# Editing a nanobody against polyhydroxyalkanoic acid synthase

Target, polyhydroxyalkanoic acid synthase from Pseudomonadota: MAEIFIQRDHTLGMEKARAVAAQWQKEAEEDWGMDCTYVANETNEKGEVQDRLNFERAGASGHLCVTATHLSMRLELGFLMASFKDKIEEKISSNLDKLLG

Starting nanobody, numbered sequentially: QVQLVESGGGSAQPGGSLRLSCAVSGSTDGIFLYGWFRQAPGKQRELVARIRRSTGSTNYADSVKGRFTISRDNGWNTVYLQSNSLKPEDSAVYYCNVKKFVPYSLDPAEYWGQGTQVTVSS

Folding the sequences together gives this model.
């Protein structure tokens, strides 16, 4: 098992951050075969309102959280994908940077 | 290898119907997305309809919503496109497409059929 964790600060505000999460969901479902569940308006550990997008497929599962100023993503990789962690992390980081602008 | 064979194409009058079939065979474990695309002469290939294996959820191009329906048999051995209320602008080669998980990448393998011609008279 391997874990990818990516964080980004941003200045988009909540409405645009939700649009980024929605676009991530579309791409994850269409390009990577993820099954996704969206949870709006939960409270994170810092007491902030966030939205959380859960995603899962064979060999990978995780979530993306957005707030008005922050985005975080965790992905757990199964044994077969774990050897490719660095390549997968680079692809995801590039995709998130593109979506954040 | 996944093999995709389209059938059911042909000629139709405006307002007519055709049912396209795609036989899916070979190494089919891990296919997660099935779809129909089309390409008219001089145009780019475009999505028509797709269906997700895990949930059965479907998406359609705006140009075919309410007229075309994607479906499949219980075993996912055949995927269908029921094409109703056909228009001359629906004339194209229709291609079956699938995406399949590979064990070492998030990027899927993608497979295409050879296509079947649909011609709607003007």
């Amino acid at each position: 098992m391997a874990e990818i964790f990516i964080q980004r600060d941003h200045t988009l505000g909540m409405e645009k951050a939700r649009a980024v999460a929605a676009q991530w969901q579309k791409e994850a479902e269409e390009d990577w075969g993820m099954d996704c569940t969206y949870v709006a308006n939960e409270t994170n550990e810092k007491g902030e309102v966030q939205d959380r997008l859960n995603f899962e497929r064979a060999g990978a599962s995780g979530h993306l959280c957005v707030t008005a100023t922050h985005l975080s993503m965790r992905l757990e990789l199964g044994f077969l994908m774990a050897s490719f962690k660095d390549k997968i992390e680079e692809k995801i980081s590039s995709n998130l940077d593109k979506l954040l602008g | 290898q996944v093999q995709l064979v389209e059938s059911g194409g042909g000629s139709a009058q405006p307002g007519g119907s055709l049912r396209l079939s795609c036989a899916v065979s070979g190494s089919t474990d891990g296919i997660f997305l099935y779809g129909w695309f089309r390409q008219a002469p001089g145009k780019q290939r475009e999505l028509v309809a797709r269906i997700r294996r895990s949930t059965g959820s479907t998406n359609y191009a705006d140009s075919v919503k309410g007229r075309f329906t994607i479906s499949r048999d219980n075993g996912w051995n055949t995927v269908y496109l029921q094409s109703n209320s056909l228009k001359p602008e629906d004339s194209a080669v229709y291609y079956c497409n699938v995406k399949k998980f590979v064990p070492y990448s998030l990027d899927p393998a993608e497979y295409w059929g050879q296509g079947t011609q649909v011609t709607v008279s003007s």

All structures and binding effects here are computed, not measured.

## S54F and D107E

What happens when the binder takes S54F in CDR2 and D107E in CDR3?

Prediction: The modelled interface deteriorates sharply. In the parent sequence, S54 hydrogen-bonds to target D35 and D107 forms a salt bridge with target K91. The mutant has no reliable pose, and neither edit can be blamed alone.

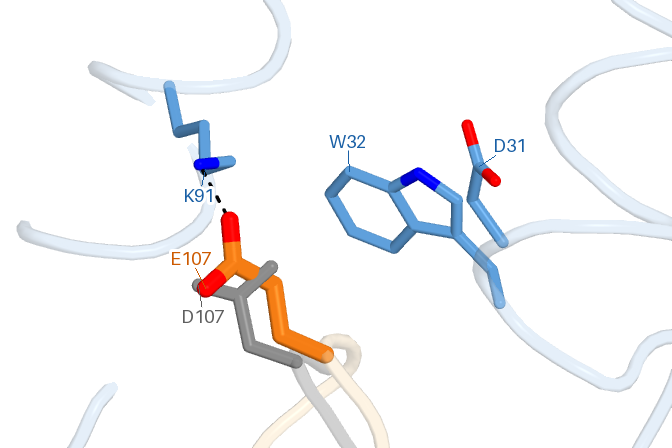
D107E near target D31, W32 and K91, with the old side chain gray, the new one orange and the target's residues blue. These views use one predicted model apiece and draw its polar contacts as dashes; a bond that most other predictions lack is treated as absent in the text.

## F32Y and D107W

How does F32Y in CDR1 fare alongside D107W?

Prediction: Predicted affinity falls steeply. Binder F32 originally rests against target W32 and G33, and tryptophan at 107 cannot preserve the salt bridge. With two edits and no dependable pose, the cause is unresolved.

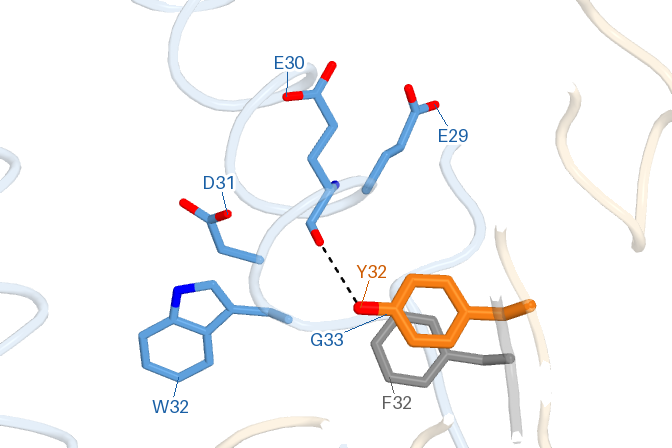
F32Y beside target residues E29 to G33.

## S105Y

What does a larger, aromatic side chain do at CDR3 position 105?

Prediction: S105Y is strongly disfavored by the calculation. The serine only grazes target R57 and M81, and the mutant cannot be placed confidently. These contacts do not explain the loss.

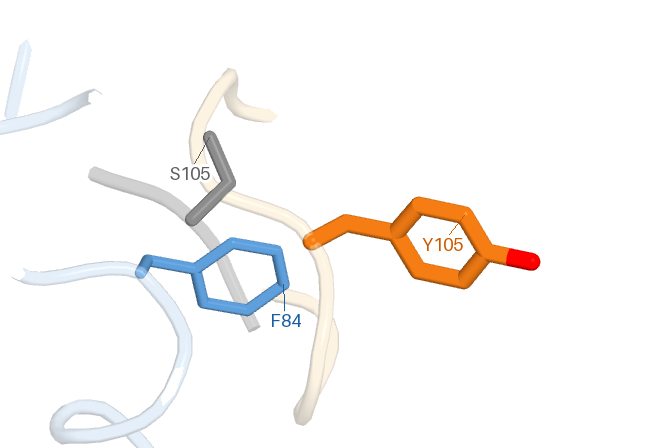
S105Y with target F84.

## F32L and V102I

What follows from two hydrophobic swaps, F32L in CDR1 and V102I in CDR3?

Prediction: The mutant is predicted to bind far more weakly. F32L removes the ring lying against target W32 and G33, while V102I enlarges a residue that brushes target R57 and M81. No convincing pose emerges, and either edit could be responsible.

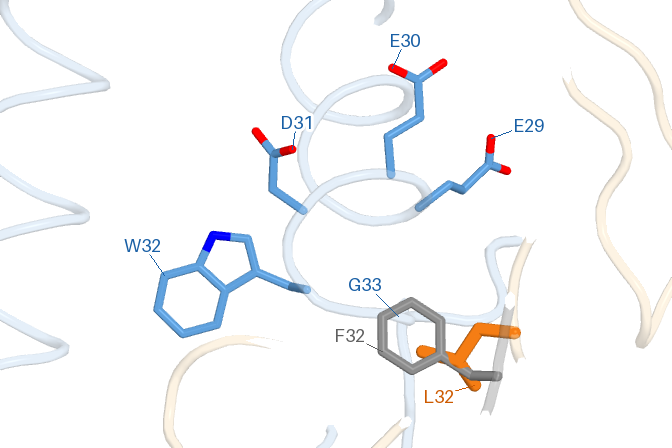
F32L beside target residues E29 to G33.

## F101Q

What if F101Q replaces a CDR3 ring with a polar amide?

Prediction: Predicted affinity rises, and F101Q enters the parent sequence. Phenylalanine lies against target G33 and R57; glutamine keeps the R57 contact and hydrogen-bonds to the G33 backbone. A bulky ring may suit this polar spot poorly.

Binder V102 also gains a backbone hydrogen bond to target R57, while binder L106 stops packing there. Binder R52 trades its hydrogen bond to the backbone of target E29 for a salt bridge with that residue.

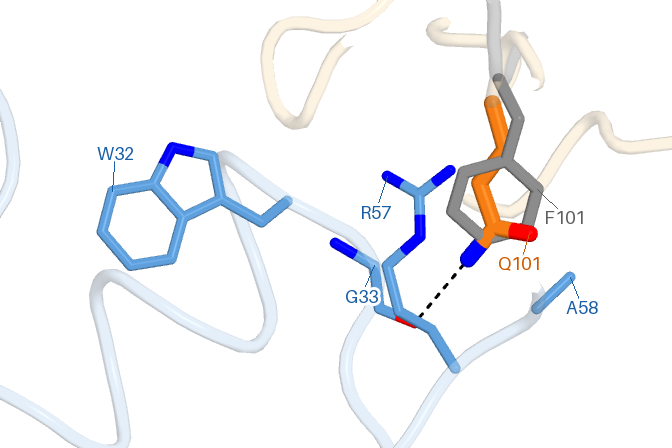
F101Q among target W32, G33, R57 and A58.

## Y104F

Does removing a CDR3 hydroxyl through Y104F matter?

Prediction: Predicted affinity is about the same, and Y104 stays. Either ring sits against target F84, suggesting that the hydroxyl adds little.

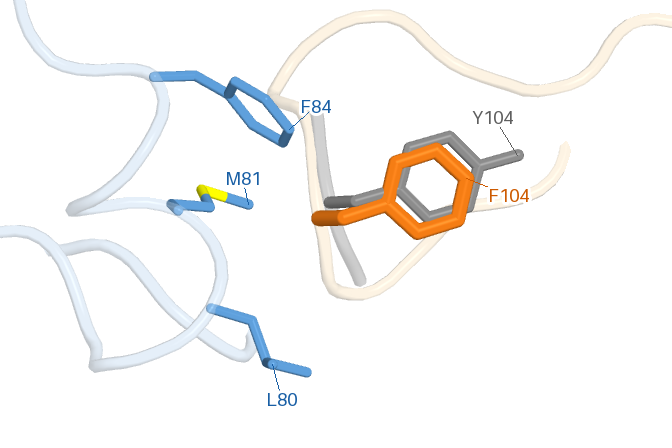
Y104F near target L80, M81 and F84.

## K99Y

How does the binder respond to K99Y in CDR3?

Prediction: Predicted affinity decreases greatly. Lysine hydrogen-bonds to the backbone of target E30 and forms a salt bridge with target D31, whereas the mutant lacks a trustworthy pose. This acidic patch probably needs a positive partner.

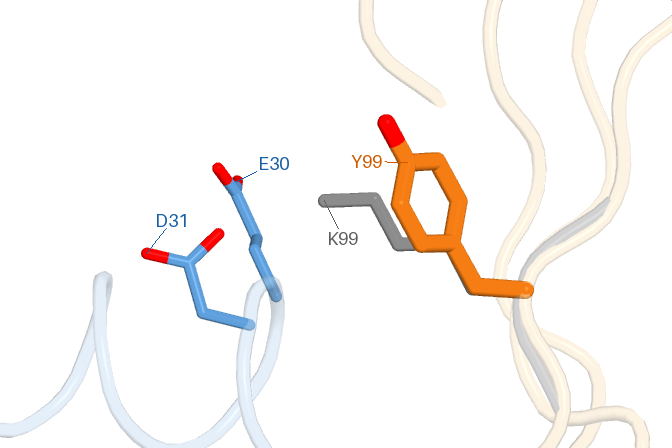
K99Y, laid onto the earlier design's pose, near target E30 and D31.

## S105Y with Q101 present

What does S105Y do in the current parent sequence?

Prediction: The modelled interface improves, and S105Y is kept. Where serine skims target R57 and M81, tyrosine lies against F84, K87 and I88 on a target helix, plausibly covering nonpolar surface. Only F101Q separates this mutant from the earlier S105Y mutant, so the edit's effect depends on its context.

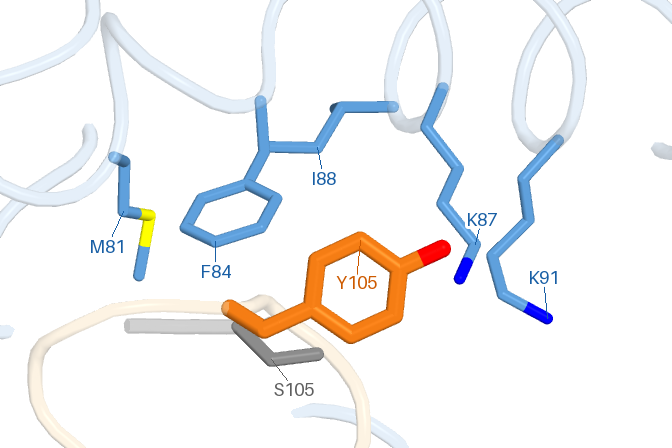
S105Y among target M81, F84, K87, I88 and K91.

## R50M and Y104H

What comes of pairing R50M in CDR2 with Y104H?

Prediction: The pair is disfavored by the calculation. Methionine touches target E30 but loses arginine's salt bridge to it. Histidine, like tyrosine here, only grazes target L80, M81 and F84, and binder P103 stops packing against target L80. The lost charge is a plausible cause, though this mutant does not isolate it.

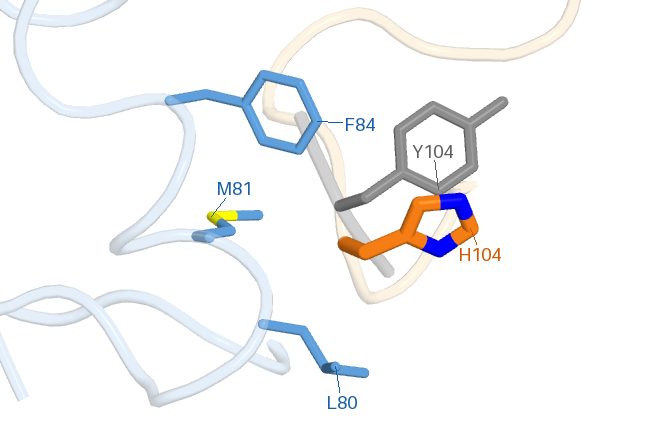
Y104H near target L80, M81 and F84.

## Y104G

What if Y104G removes this side chain altogether?

Prediction: Predicted affinity falls sharply. Both residues make only glancing contact with target L80, M81 and F84, but other contacts shift. Binder F32 and P103 lose their packing against target W32 and L80 respectively, and binder V102 loses its hydrogen bond to target R57, although binder L106 gains contacts with target F84 and K87. The ring may support a loop shape that flexible glycine cannot hold.

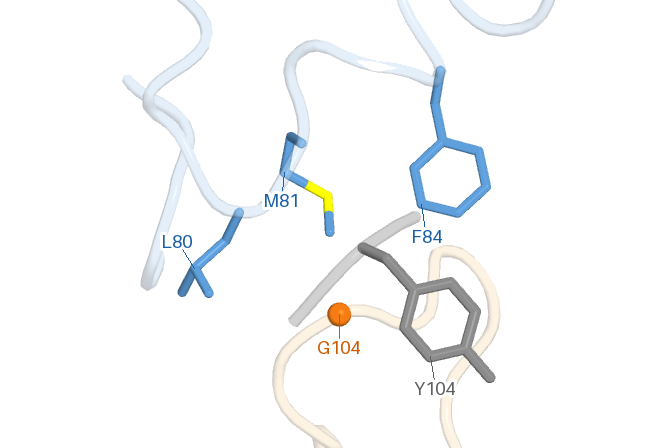
Y104G near target L80, M81 and F84.

## R50D

What does reversing a CDR2 charge with R50D do?

Prediction: The modelled interface deteriorates severely. The salt bridge to target E30 disappears, aspartate finds no stable partner, and binder L33 also stops packing against that glutamate. Repulsion between negative charges probably contributes.

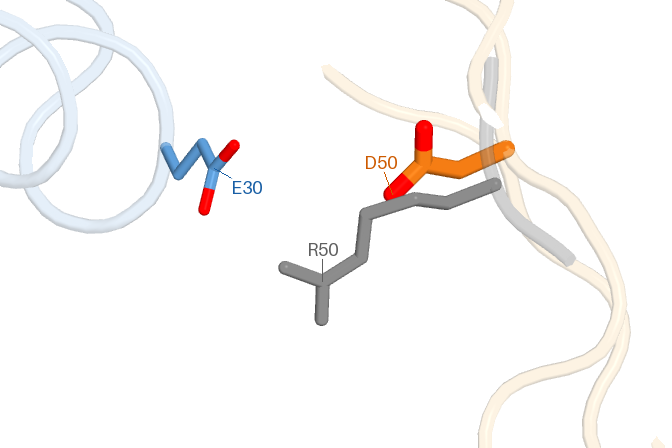
R50D with target E30.

## L33Y and P108H

How do L33Y in CDR1 and P108H in CDR3 fare together?

Prediction: The mutant is predicted to bind more tightly, and both edits join the parent sequence. Tyrosine keeps leucine's contact with target E30. Histidine keeps proline's contact with target D31 and adds a hydrogen bond to its backbone, which proline cannot donate.

Elsewhere, binder R50 and Y104 gain packing against target E30 and F84 respectively, and binder R52 swaps its salt bridge with target E29 for a bond to that residue's backbone. Binder L106 loses a backbone hydrogen bond to target R57, and binder D107 its salt bridge with target K91. Neither edit can take sole credit.

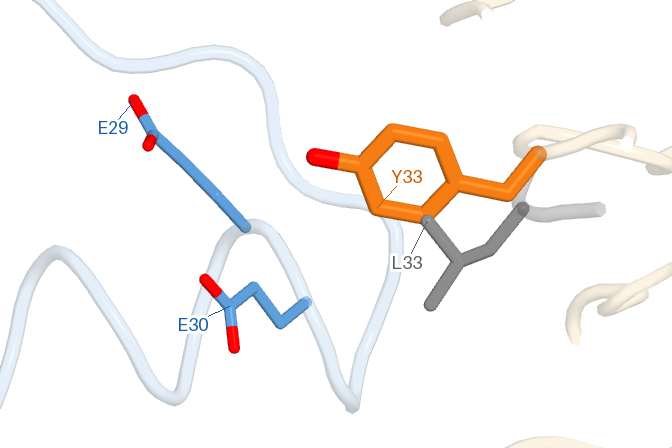
L33Y beside target E29 and E30.

## P103M

What happens when P103M replaces a rigid CDR3 proline?

Prediction: Predicted affinity hardly moves, so P103 remains. Proline brushes target R57, L80 and M81, while methionine settles against L80 without evident benefit.

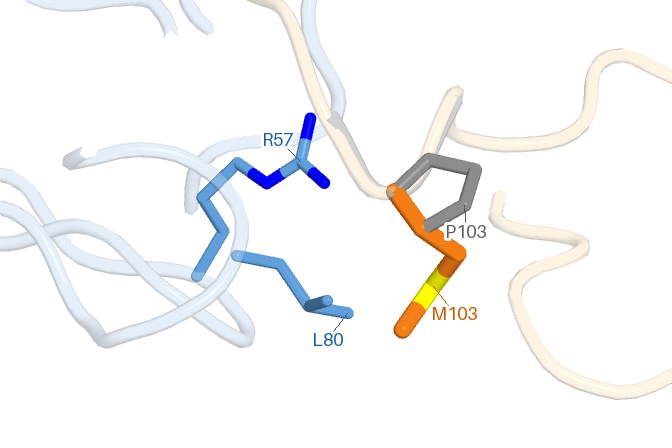
P103M near target R57 and L80.

## Q101G

How does trimming the binder's glutamine through Q101G play out?

Prediction: The calculation has no clear preference, and Q101 stays. Glycine loses the hydrogen bond to target G33 and scarcely reaches target R57. The earlier gain may therefore owe more to removing phenylalanine than to adding that bond.

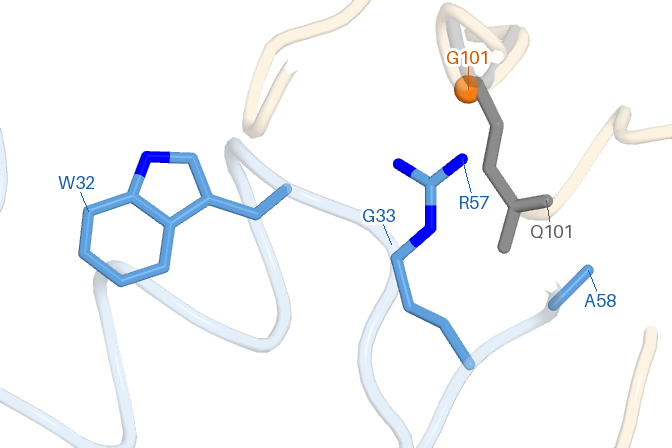
Q101G among target W32, G33, R57 and A58.

## Y33F and K99R

What is the effect of combining Y33F and K99R?

Prediction: Predicted affinity holds roughly level, and neither edit is kept. Phenylalanine still rests on target E30, and arginine reproduces lysine's bonds to target E30 and D31, though binder R50 loses its packing against E30. This fits a need for positive charge at binder position 99.

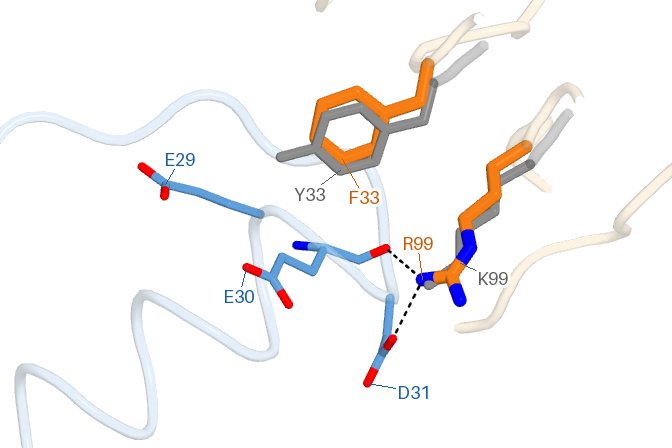
K99R and Y33F near target E29, E30 and D31.

## Y104F in the updated parent sequence

How does Y104F behave with binder Y33, Y105 and H108 present?

Prediction: The modelled interface is again essentially unchanged, and Y104 stays. Both rings contact the hydrophobic target residues L80 and F84.

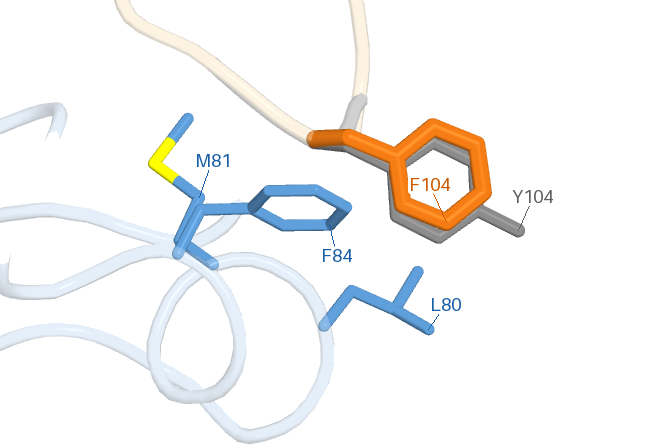
Y104F near target L80, M81 and F84.

## P103L

What does the branched side chain of P103L do?

Prediction: The mutant is predicted to bind about as tightly and is not adopted. Leucine, like proline, only skims target R57, L80 and M81. Binder R50 loses its packing against target E30 at little apparent cost.

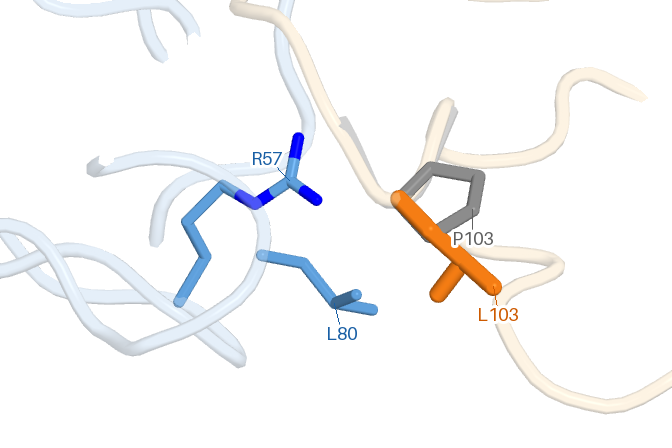
P103L near target R57 and L80.

## L106Q

What if L106Q makes this CDR3 position polar?

Prediction: Predicted affinity decreases steeply. Leucine nestles among target W32, M81, I88 and I92, and its backbone hydrogen-bonds to target K91. Glutamine retains only faint contact with target W32 and K91, probably because an amide is ill suited to this hydrophobic pocket.

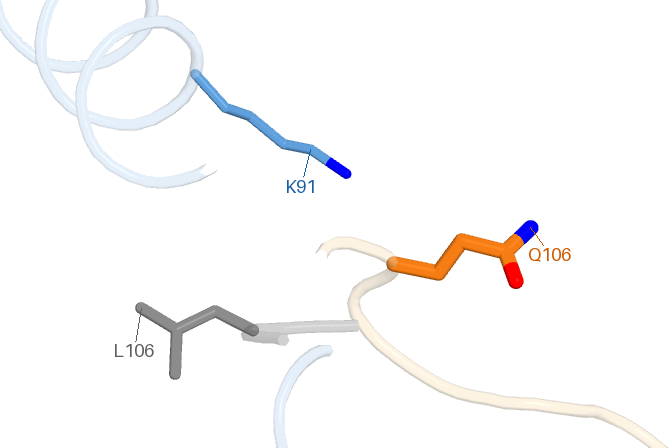
L106Q near target K91, with the old binder laid onto the new pose.

## L106F

How does an aromatic ring, L106F, fare in that pocket?

Prediction: Predicted affinity changes little, so L106 remains. Phenylalanine keeps leucine's contacts and adds packing against target M34, R57, A60, L75 and K91, while binder Y105 gains a backbone hydrogen bond to target R57. More contacts need not mean tighter predicted binding.

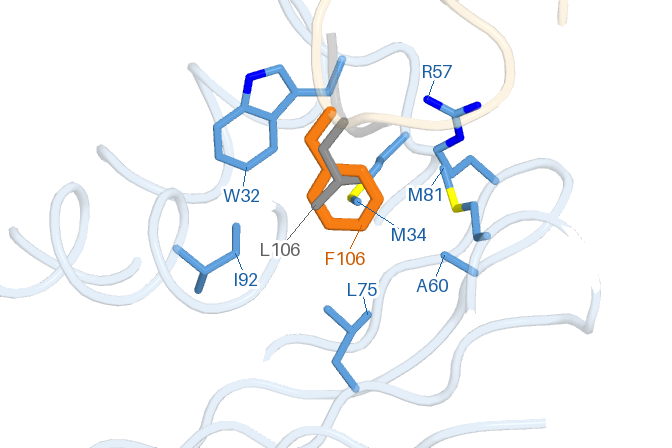
L106F among target W32, M34, R57, A60, L75, M81 and I92.

## The design with L33Y, F101Q, S105Y and P108H

The best design overall: QVQLVESGGGSAQPGGSLRLSCAVSGSTDGIFYYGWFRQAPGKQRELVARIRRSTGSTNYADSVKGRFTISRDNGWNTVYLQSNSLKPEDSAVYYCNVKKQVPYYLDHAEYWGQGTQVTVSS

It has a confidently modelled interface and is predicted to bind far more tightly than the starting nanobody.

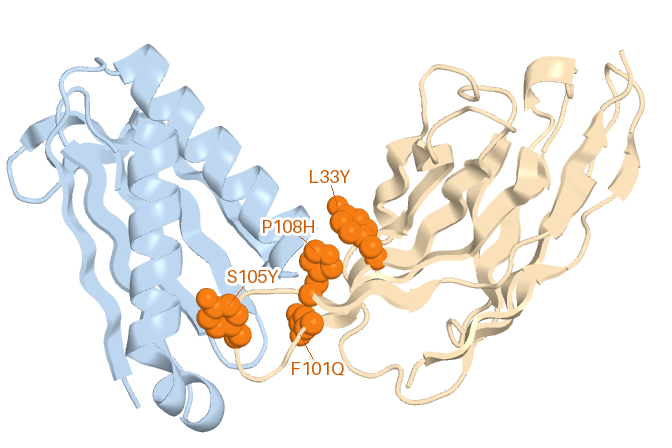
The final complex, with the target pale blue, the binder pale orange and side chains that differ from the start as orange spheres.

## What this target wants

Opposite the target's acidic E29, E30, D31 and D35, the predictions favor positive and hydrogen-bonding binder residues: arginine at 50 and lysine or arginine at 99, supported by R52 and S54. Binder F32, Y33 and H108 also contact this stretch, though none was edited alone.

Against the target's hydrophobic surface, they favor leucine or phenylalanine at binder position 106, tyrosine or phenylalanine at 104, and tyrosine at 105 once Q101 is present. At 101, glutamine is preferred to phenylalanine, and glycine does about as well in the final design.

The predictions argue against a negative charge at binder position 50, tyrosine in place of the positive charge at 99, glycine at 104 and a polar amide at 106.